The target is a DUF4142 domain-containing protein from Microvirga.

Target sequence: MHLRRLLIMALVLGATVPGLTQNVRAQGQGGSGEAGQTRQIAPEEFLRLAYSSATLQGQAAQLAAGRETRPEVKSYAATAAEFRLGHLQRIEAFAKERNLPLPSVKEFEHQVIIENLEPLDYLALSRRYAEIQLQALGQEIGIYQAASRSSSAEIKGFAEQVLPELQRQQEGAQKMYEAVKP

Starting minibinder sequence: SILETVREFRERFRSSDDPAEVFFELLEYLYEEVARYRENPAAAGPESLEQVRRAVVIAANMVFKGRFEFGLEGLDLDEVEDVFDEMEEILA

Predicted complex (target, then binder):
Amino acid sequence: MHLRRLLIMALVLGATVPGLTQNVRAQGQGGSGEAGQTRQIAPEEFLRLAYSSATLQGQAAQLAAGRETRPEVKSYAATAAEFRLGHLQRIEAFAKERNLPLPSVKEFEHQVIIENLEPLDYLALSRRYAEIQLQALGQEIGIYQAASRSSSAEIKGFAEQVLPELQRQQEGAQKMYEAVKP
Amino acid sequence: SILETVREFRERFRSSDDPAEVFFELLEYLYEEVARYRENPAAAGPESLEQVRRAVVIAANMVFKGRFEFGLEGLDLDEVEDVFDEMEEILA
């Protein structure tokens, strides 16, 4: 309950994104339509989203690797779990060296995804993990693509190094999904 | 039913001066419904727990994408309409 209200208030208020300006309260439905302009991702916002995404992926991979799942899922998840341990350490080192904050918790929507995956078993778990991987990797790659276009040379360089690794993870996830989809 | 409630949220989304807030309320509603079904499967409505779980994941993915793309106010209204179509199809 408290987390949802904090999440909504932060999203509505525009608290930390200097590149997006709009009227908070517009008459009618059209007030939010102007938000389609391209924006720069700030280093702190990039790290928040990247850390939450890597945490989600690491937790999901640990779950799928540690439970009874289809062989294709268990194999992919084991390598993904190892990748995400290293990936999280790189994000943490990057943030520490630059005195940039990292969140102490995942984004609420990422926590929701993990909580919905956790009670599944064998075939349902295998299929849902594969679906989540494709969706979440696609969004994660988008985060890193936005950072690779950043005017901040530091996050641009970091994103350019990580992005090909995420694309390889996505190729593996596609093969896994094809192996377990109905 | 959950499908009817999602349709009510959709109408609220279309008429609201804060559509992003309405969609985030929808995510919380679906999340709480999954928890309710898990605790009392016999009280489930016409939708199965699996249908509701899939709808929650779709809504959660959309919230995260909007936060990423726009930071703060952040939903593409046309894309959210497609997401509503998908959720209603899953829950039908």

All structures and binding effects described here are computed predictions, not measurements.

## Step 1: F13Y, R53W, R67M

The starting design is the first baseline. Binder Phe13, in helix 1, has no consistent target contact. In helix 3, Arg53 rests against target Asn116 and Pro119, while Arg67 forms salt bridges with target Glu107 and Glu109, close to the like-charged Arg48.

Together, these mutations are predicted to weaken binding greatly. The variant cannot be placed reliably on the target. Losing the Arg67 salt bridges may cost more than relieving the repulsion gains, although no mutation is tested alone.

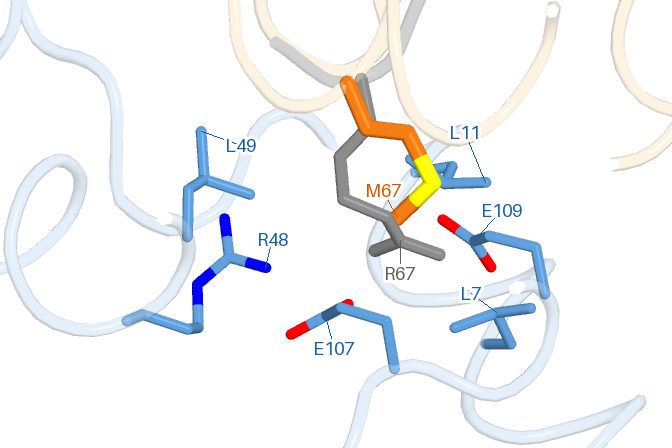
R67M overlaid on the baseline pose near target Arg48, Glu107 and Glu109, with the old side chain gray, the new one orange and target residues blue. The close-ups each come from a single predicted structure, whose polar contacts are dashed; the text goes by what most predictions agree on, which may be fewer bonds.

## Step 2: L27V, E28D, F64T

In binder helix 2, Leu27 touches target Phe108 and Glu28 pairs with target Arg4. Phe64, in helix 3, sits among target Leu49, Glu109, His110, Gln139 and Ile143.

The computed effect on binding is strongly negative. No dependable binding mode emerges. All three side chains shrink, and threonine probably cannot fill the space the phenyl ring occupies.

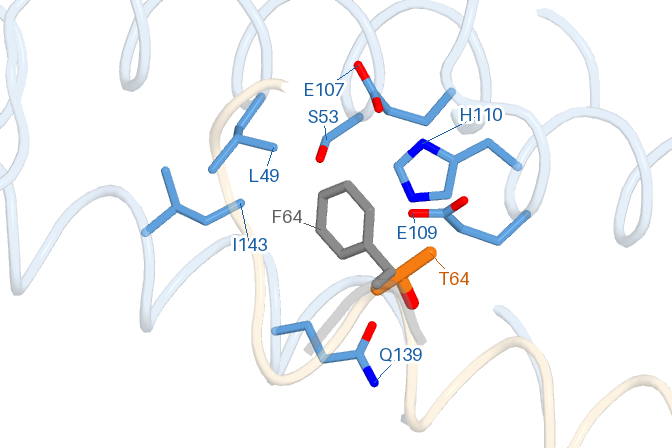
F64T overlaid on the baseline pose, with target Leu49, His110, Gln139 and Ile143.

## Step 3: I2V, N61W, A92R

Binder Asn61, in helix 3, touches and hydrogen-bonds to target Gln135 and has a backbone hydrogen bond to Gln139. Ile2 and Ala92, at the binder's ends, make no lasting contact.

Predicted affinity increases sharply, and all three mutations enter the baseline. Trp61 keeps the backbone bond and lies against target Ile113, Ile132, Gln135, Ala136 and Gln139. The pose shifts, and binder Arg53 gains a hydrogen bond to target Asn116. Val2 and Arg92 remain unengaged, so burial of the broad indole ring is the likely explanation, though it is not isolated.

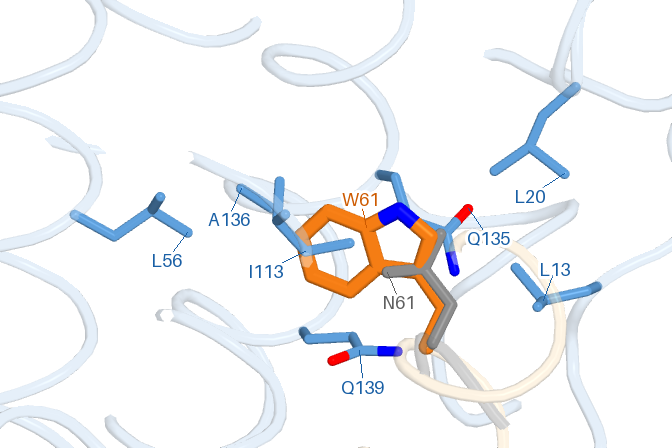
N61W in the variant's pose, with target Ile113, Gln135, Ala136 and Gln139.

## Step 4: G74W

Binder Gly74 lies in the loop after helix 3, without a regular target partner.

With G74W swapped in, the design is expected to be a much weaker binder. It docks differently, and Trp74 finds no stable contact. The contacts do not explain the loss, but the loop may need glycine's backbone freedom.

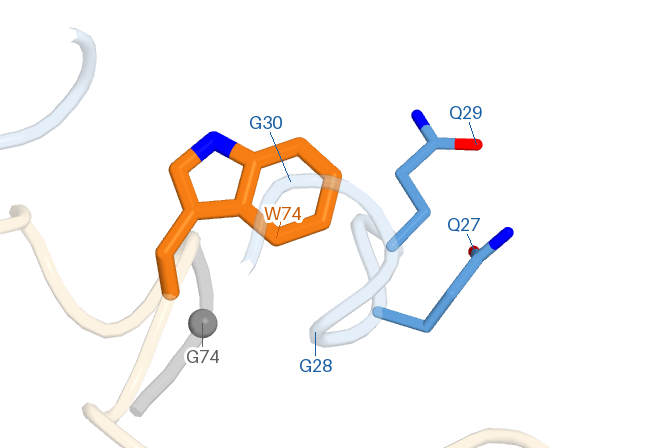
G74W in the variant's pose, near target Gln27, Gly28, Gln29 and Gly30.

## Step 5: A60N, M62L

In binder helix 3, Ala60 fits against target Glu109 and Val112, and Met62 against target Ala10 and Leu11.

Modelled binding goes down steeply with this pair. The variant has no well-defined placement. Asparagine may crowd a site suited to a methyl group, and branched leucine may fit less well than flexible methionine.

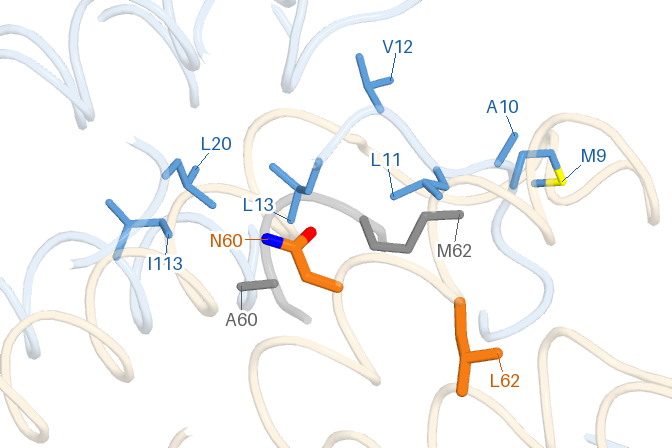
A60N and M62L overlaid on the baseline pose, with target Ala10, Leu11 and Ile113.

## Step 6: R53L, G71V, E73V

Binder Arg53 hydrogen-bonds to target Asn116 and leans on it and Pro119. The binder's loop residues Gly71 and Glu73 have no persistent contacts.

This variant's predicted affinity is greatly decreased relative to the baseline. In a different pose, Leu53 only grazes target Asn116, Val71 makes a backbone hydrogen bond to target Arg39, and Val73 brushes target Gln37. The lost arginine contacts or a stiffer loop could be responsible.

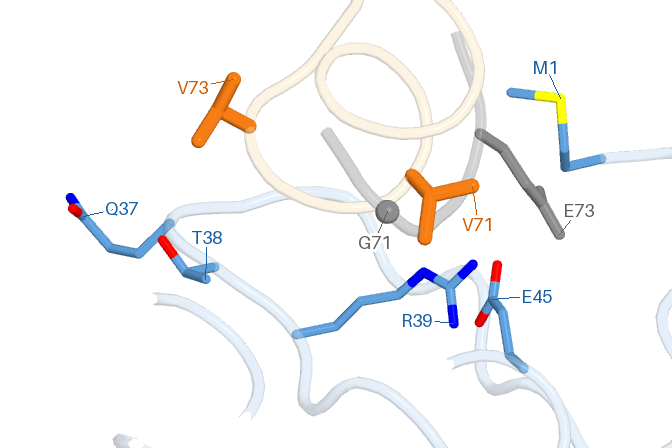
G71V and E73V in the variant's pose, with target Gln37, Thr38 and Arg39.

## Step 7: F24E, F68E

Binder Phe24, in helix 2, touches target Leu6. Phe68, ending helix 3, contacts target Leu49 and Ile143 and makes a backbone hydrogen bond to Arg39.

The two mutations are predicted to weaken binding severely. No convincing complex forms, plausibly because charged carboxylates are costly to bury against leucine and isoleucine.

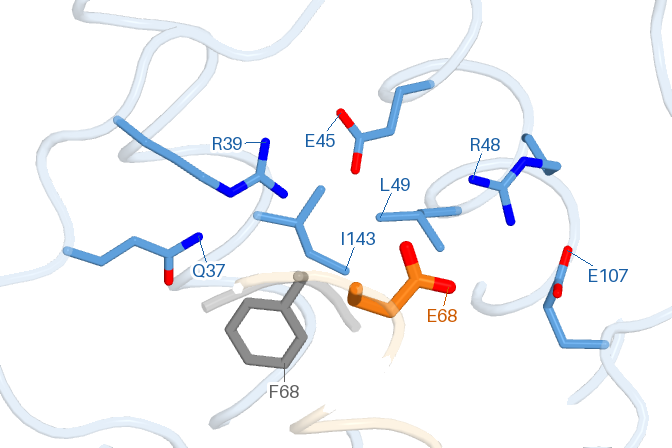
F68E overlaid on the baseline pose, with target Arg39, Leu49 and Ile143.

## Step 8: L27A

Binder Leu27 projects from helix 2 onto target Phe108.

The predicted effect of L27A on binding is strongly negative. Ala27 loses the contact and the pose shifts, breaking the hydrogen bond from binder Arg53 to target Asn116 and separating binder Phe64 from target Leu49. This single mutation suggests that leucine's bulk helps position the wider interface.

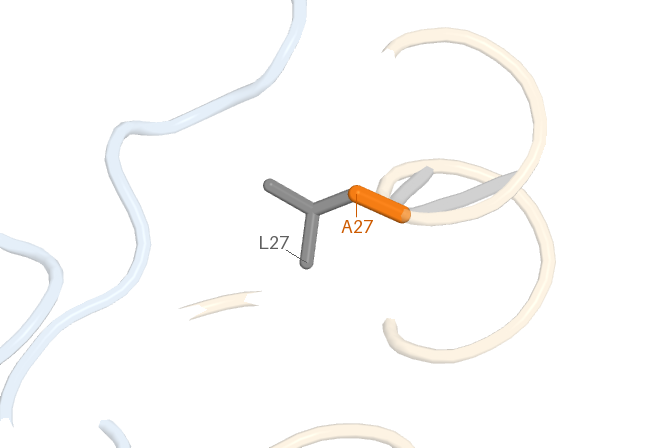
L27A in the variant's pose, with no target residue near enough to draw.

## Step 9: A60E, F64H

Binder Ala60 meets target Glu109 and Val112. One helical turn along, Phe64 contacts target Leu49, Glu109, His110, Gln139 and Ile143.

Computed affinity decreases markedly against the baseline. The binding geometry is unresolved. Glu60 would put bulk and negative charge beside target Glu109, and His64 offers a smaller, more polar ring. Both readings agree with steps 2 and 5, but neither is isolated.

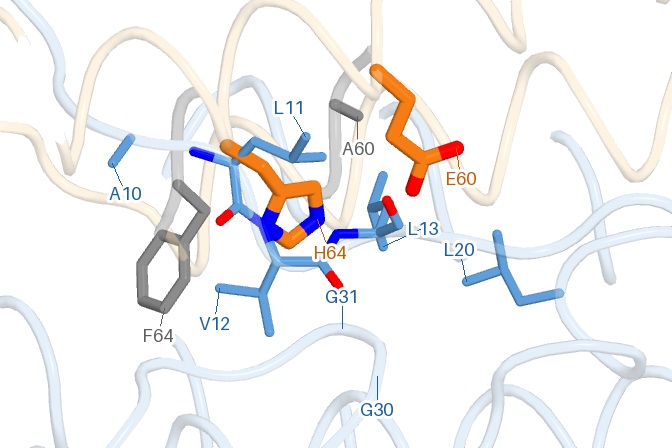
A60E and F64H overlaid on the baseline pose, with target Ala10, Leu11, Val12 and Leu13.

## Step 10: W61I, D76L

Binder Trp61 spans target Ile113, Ile132, Gln135, Ala136 and Gln139. The binder's loop residue Asp76 has no settled contact.

Swapping in both mutations gives a much weaker predicted binder. The pose changes, Ile61 reaches only target Gln135, and Leu76 gains no partner. Hydrophobicity alone appears insufficient at position 61, since isoleucine, like asparagine, lacks tryptophan's reach.

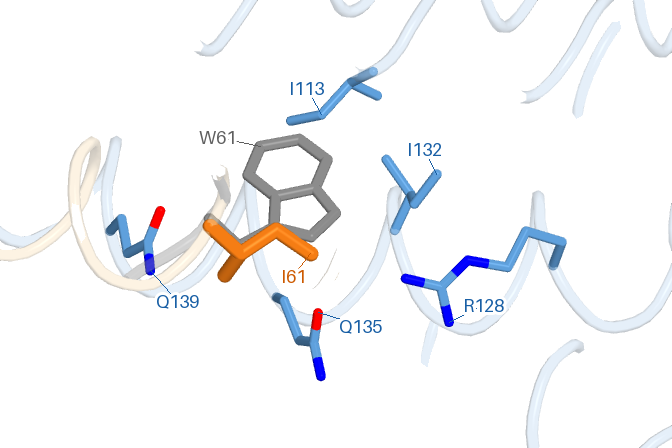
W61I in the variant's pose, with target Ile113, Ile132, Gln135 and Gln139.

## Step 11: R67P, E79R

Binder Arg67 pairs with target Glu107 and Glu109. Binder Glu79, in helix 4, rests on target Leu11.

Predicted binding goes down substantially. No trustworthy pose is found. Proline cannot make the salt bridges and probably distorts the end of helix 3, while the charge reversal at position 79 may also contribute.

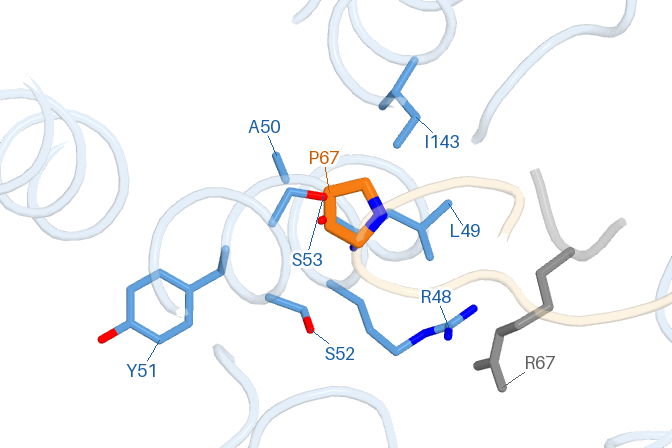
R67P overlaid on the baseline pose, with target Arg48, Leu49 and Ile143.

## Step 12: V57D, E86Q

Binder Val57, in helix 3, touches target Asn116. Glu86, in binder helix 4, has no regular partner.

The variant's computed affinity is increased relative to the baseline, and both mutations are carried forward. Asp57 forms a salt bridge with target Arg128, hydrogen-bonds to Asn116 and contacts Ile113, whereas Gln86 only skims target Thr16 and Val17. As the pose shifts, binder Leu27, Trp61 and Arg67 gain contacts with target Glu109, Leu56 and Leu49, respectively. Binder Arg53 loses its hydrogen bond to target Asn116, and Trp61 its packing against target Gln139. The polar pairing at Asp57 is the likeliest source of the gain.

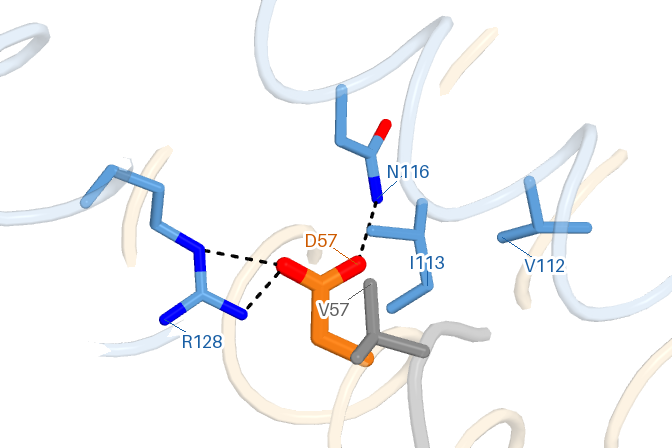
V57D with target Val112, Ile113, Asn116 and Arg128.

## Step 13: D57W, D76M

Binder Asp57 bonds with target Asn116 and Arg128, while Asp76 lightly touches target Val12, Leu13 and Gly31.

These mutations greatly weaken modelled binding. Trp57 lies against target Ile113, Asn116, Arg128 and Ile132 without either polar bond, and Met76 meets target Gln22. In the shifted pose, binder Trp61 loses target Leu56 and its backbone bond to Gln139, and binder Phe64 loses target Leu49. Bulk at position 57 seems to displace neighbouring anchors without making up for the salt bridge.

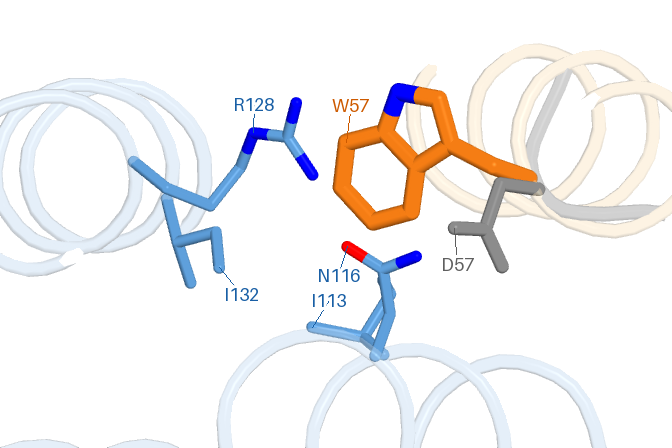
D57W in the variant's pose, with target Ile113, Asn116, Arg128 and Ile132.

## Step 14: F24E, Q86E

In this baseline, binder Phe24 sits against target Phe108, and Gln86 has marginal contact with target Thr16 and Val17.

The expected effect on binding is negative. Glu24 disengages, and Glu86 only grazes target Met1, Arg4, Arg5 and Ile8. The pose shifts: binder Arg53 gains a backbone hydrogen bond to target Asn116 and Phe68 reaches target Leu49, but Ala60 leaves target Val112. Lost aromatic packing at position 24 is a plausible cause, consistent with step 7.

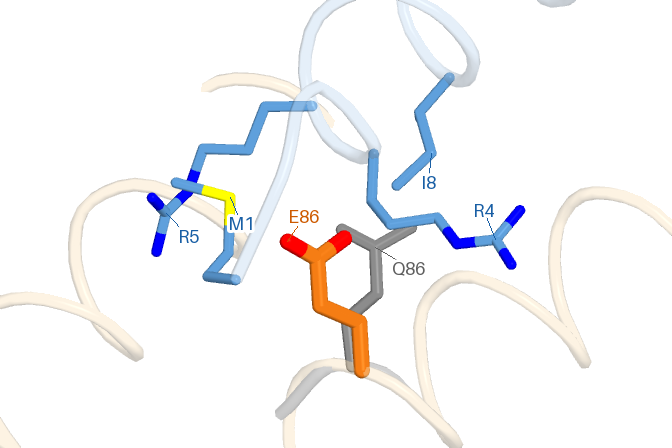
Q86E in the variant's pose, with target Met1, Arg4, Arg5 and Ile8.

## Step 15: F70L

Binder Phe70, in the loop after helix 3, contacts target Ala10, Leu11 and Val12.

Predicted affinity following F70L increases, and the mutation joins the baseline. The complex adopts a different pose, with Leu70 against target Gln37. The smaller side chain may let the loop settle more favorably, but the local contacts alone do not explain the gain.

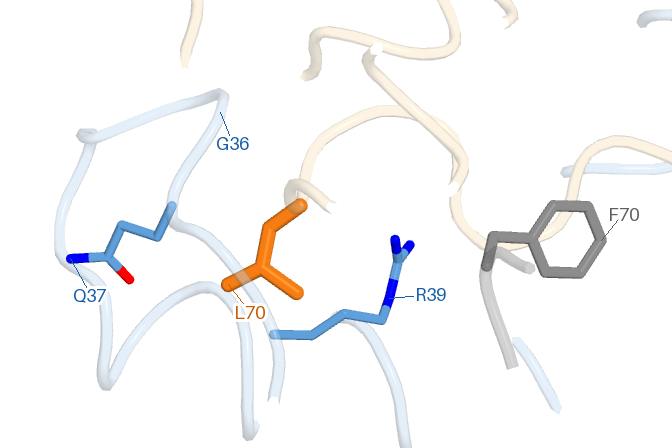
F70L in the variant's pose, with target Gly36, Gln37 and Arg39.

## Step 16: R54D, V83Y

Binder Arg54, in helix 3, forms a salt bridge with target Glu131 while lying against the like-charged Arg128. Val83, in binder helix 4, touches target Ile8.

With both swapped in, the design is predicted to end up a far weaker binder. Asp54 pairs with target Arg128 instead, and Tyr83 only brushes target Ile8, Met9 and Val12. The pose shifts, and binder Trp61, Phe64 and Arg67 lose target Leu56, Glu107 and Leu49, respectively, although Trp61 gains target Gln139 and Phe68 gains target Gly142. The new salt bridge apparently cannot offset the lost one and the disturbed packing, and either mutation could be responsible.

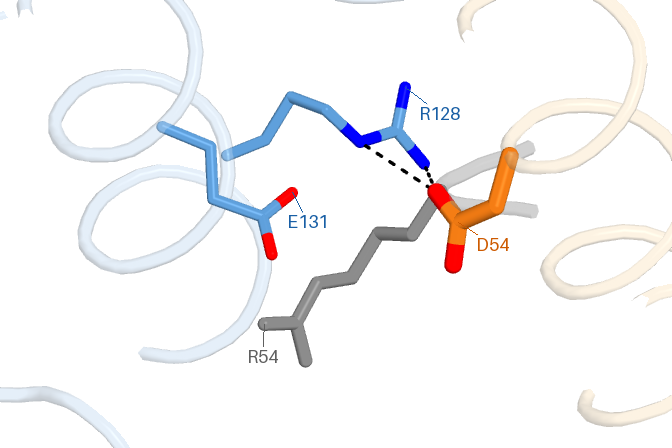
R54D with target Arg128 and Glu131.

## Final design

The best design in the series comes from step 15. It carries I2V, V57D, N61W, F70L, E86Q and A92R, has a confidently modelled interface, and is predicted to bind far better than the start.

Final sequence: SVLETVREFRERFRSSDDPAEVFFELLEYLYEEVARYRENPAAAGPESLEQVRRAVDIAAWMVFKGRFELGLEGLDLDEVEDVFDQMEEILR

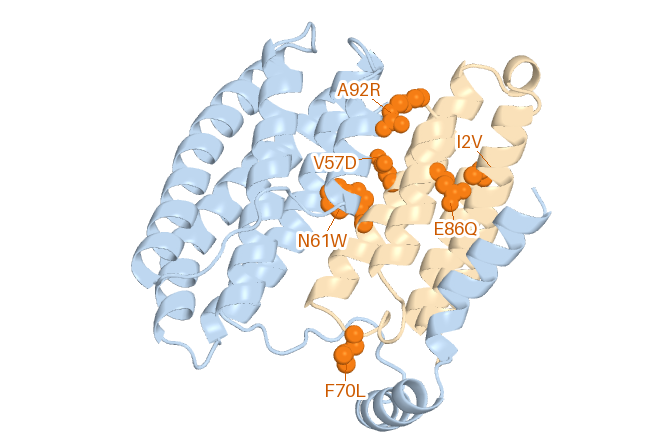
The whole final complex, with the target pale blue, the binder pale orange and side chains that differ from the start as orange spheres.

## What the predictions favor

Binder helix 3 carries the interface. The predictions favor a large aromatic at position 61, against target Leu56, Ile113, Ile132 and Ala136, and phenylalanines at 64 and 68, over target Leu49 and Ile143. Position 60 appears to suit a small side chain. Around this core, they favor a short acid at 57 for target Arg128 and Asn116, and arginines at 53 for target Asn116 and Pro119, at 54 for target Glu131, and at 67 for target Glu107 and Glu109. These preferences are inferred from combined mutations.

Single mutations support binder Leu27, Leu70 and Gly74, although Leu27 is not among the final contacts. In the final pose, binder Phe24 covers target Ile8, Met9 and Val12, while helix 4 meets target Phe108 through Val80, Glu81 and Phe84. These outer contacts vary between poses and are less certain.

The predictions disfavor shrinking or charging the hydrophobic anchors, enlarging position 60, putting tryptophan at 57 or 74, and placing proline at 67. They also disfavor gaining a local contact at the expense of the packing around binder Trp61 and Phe64.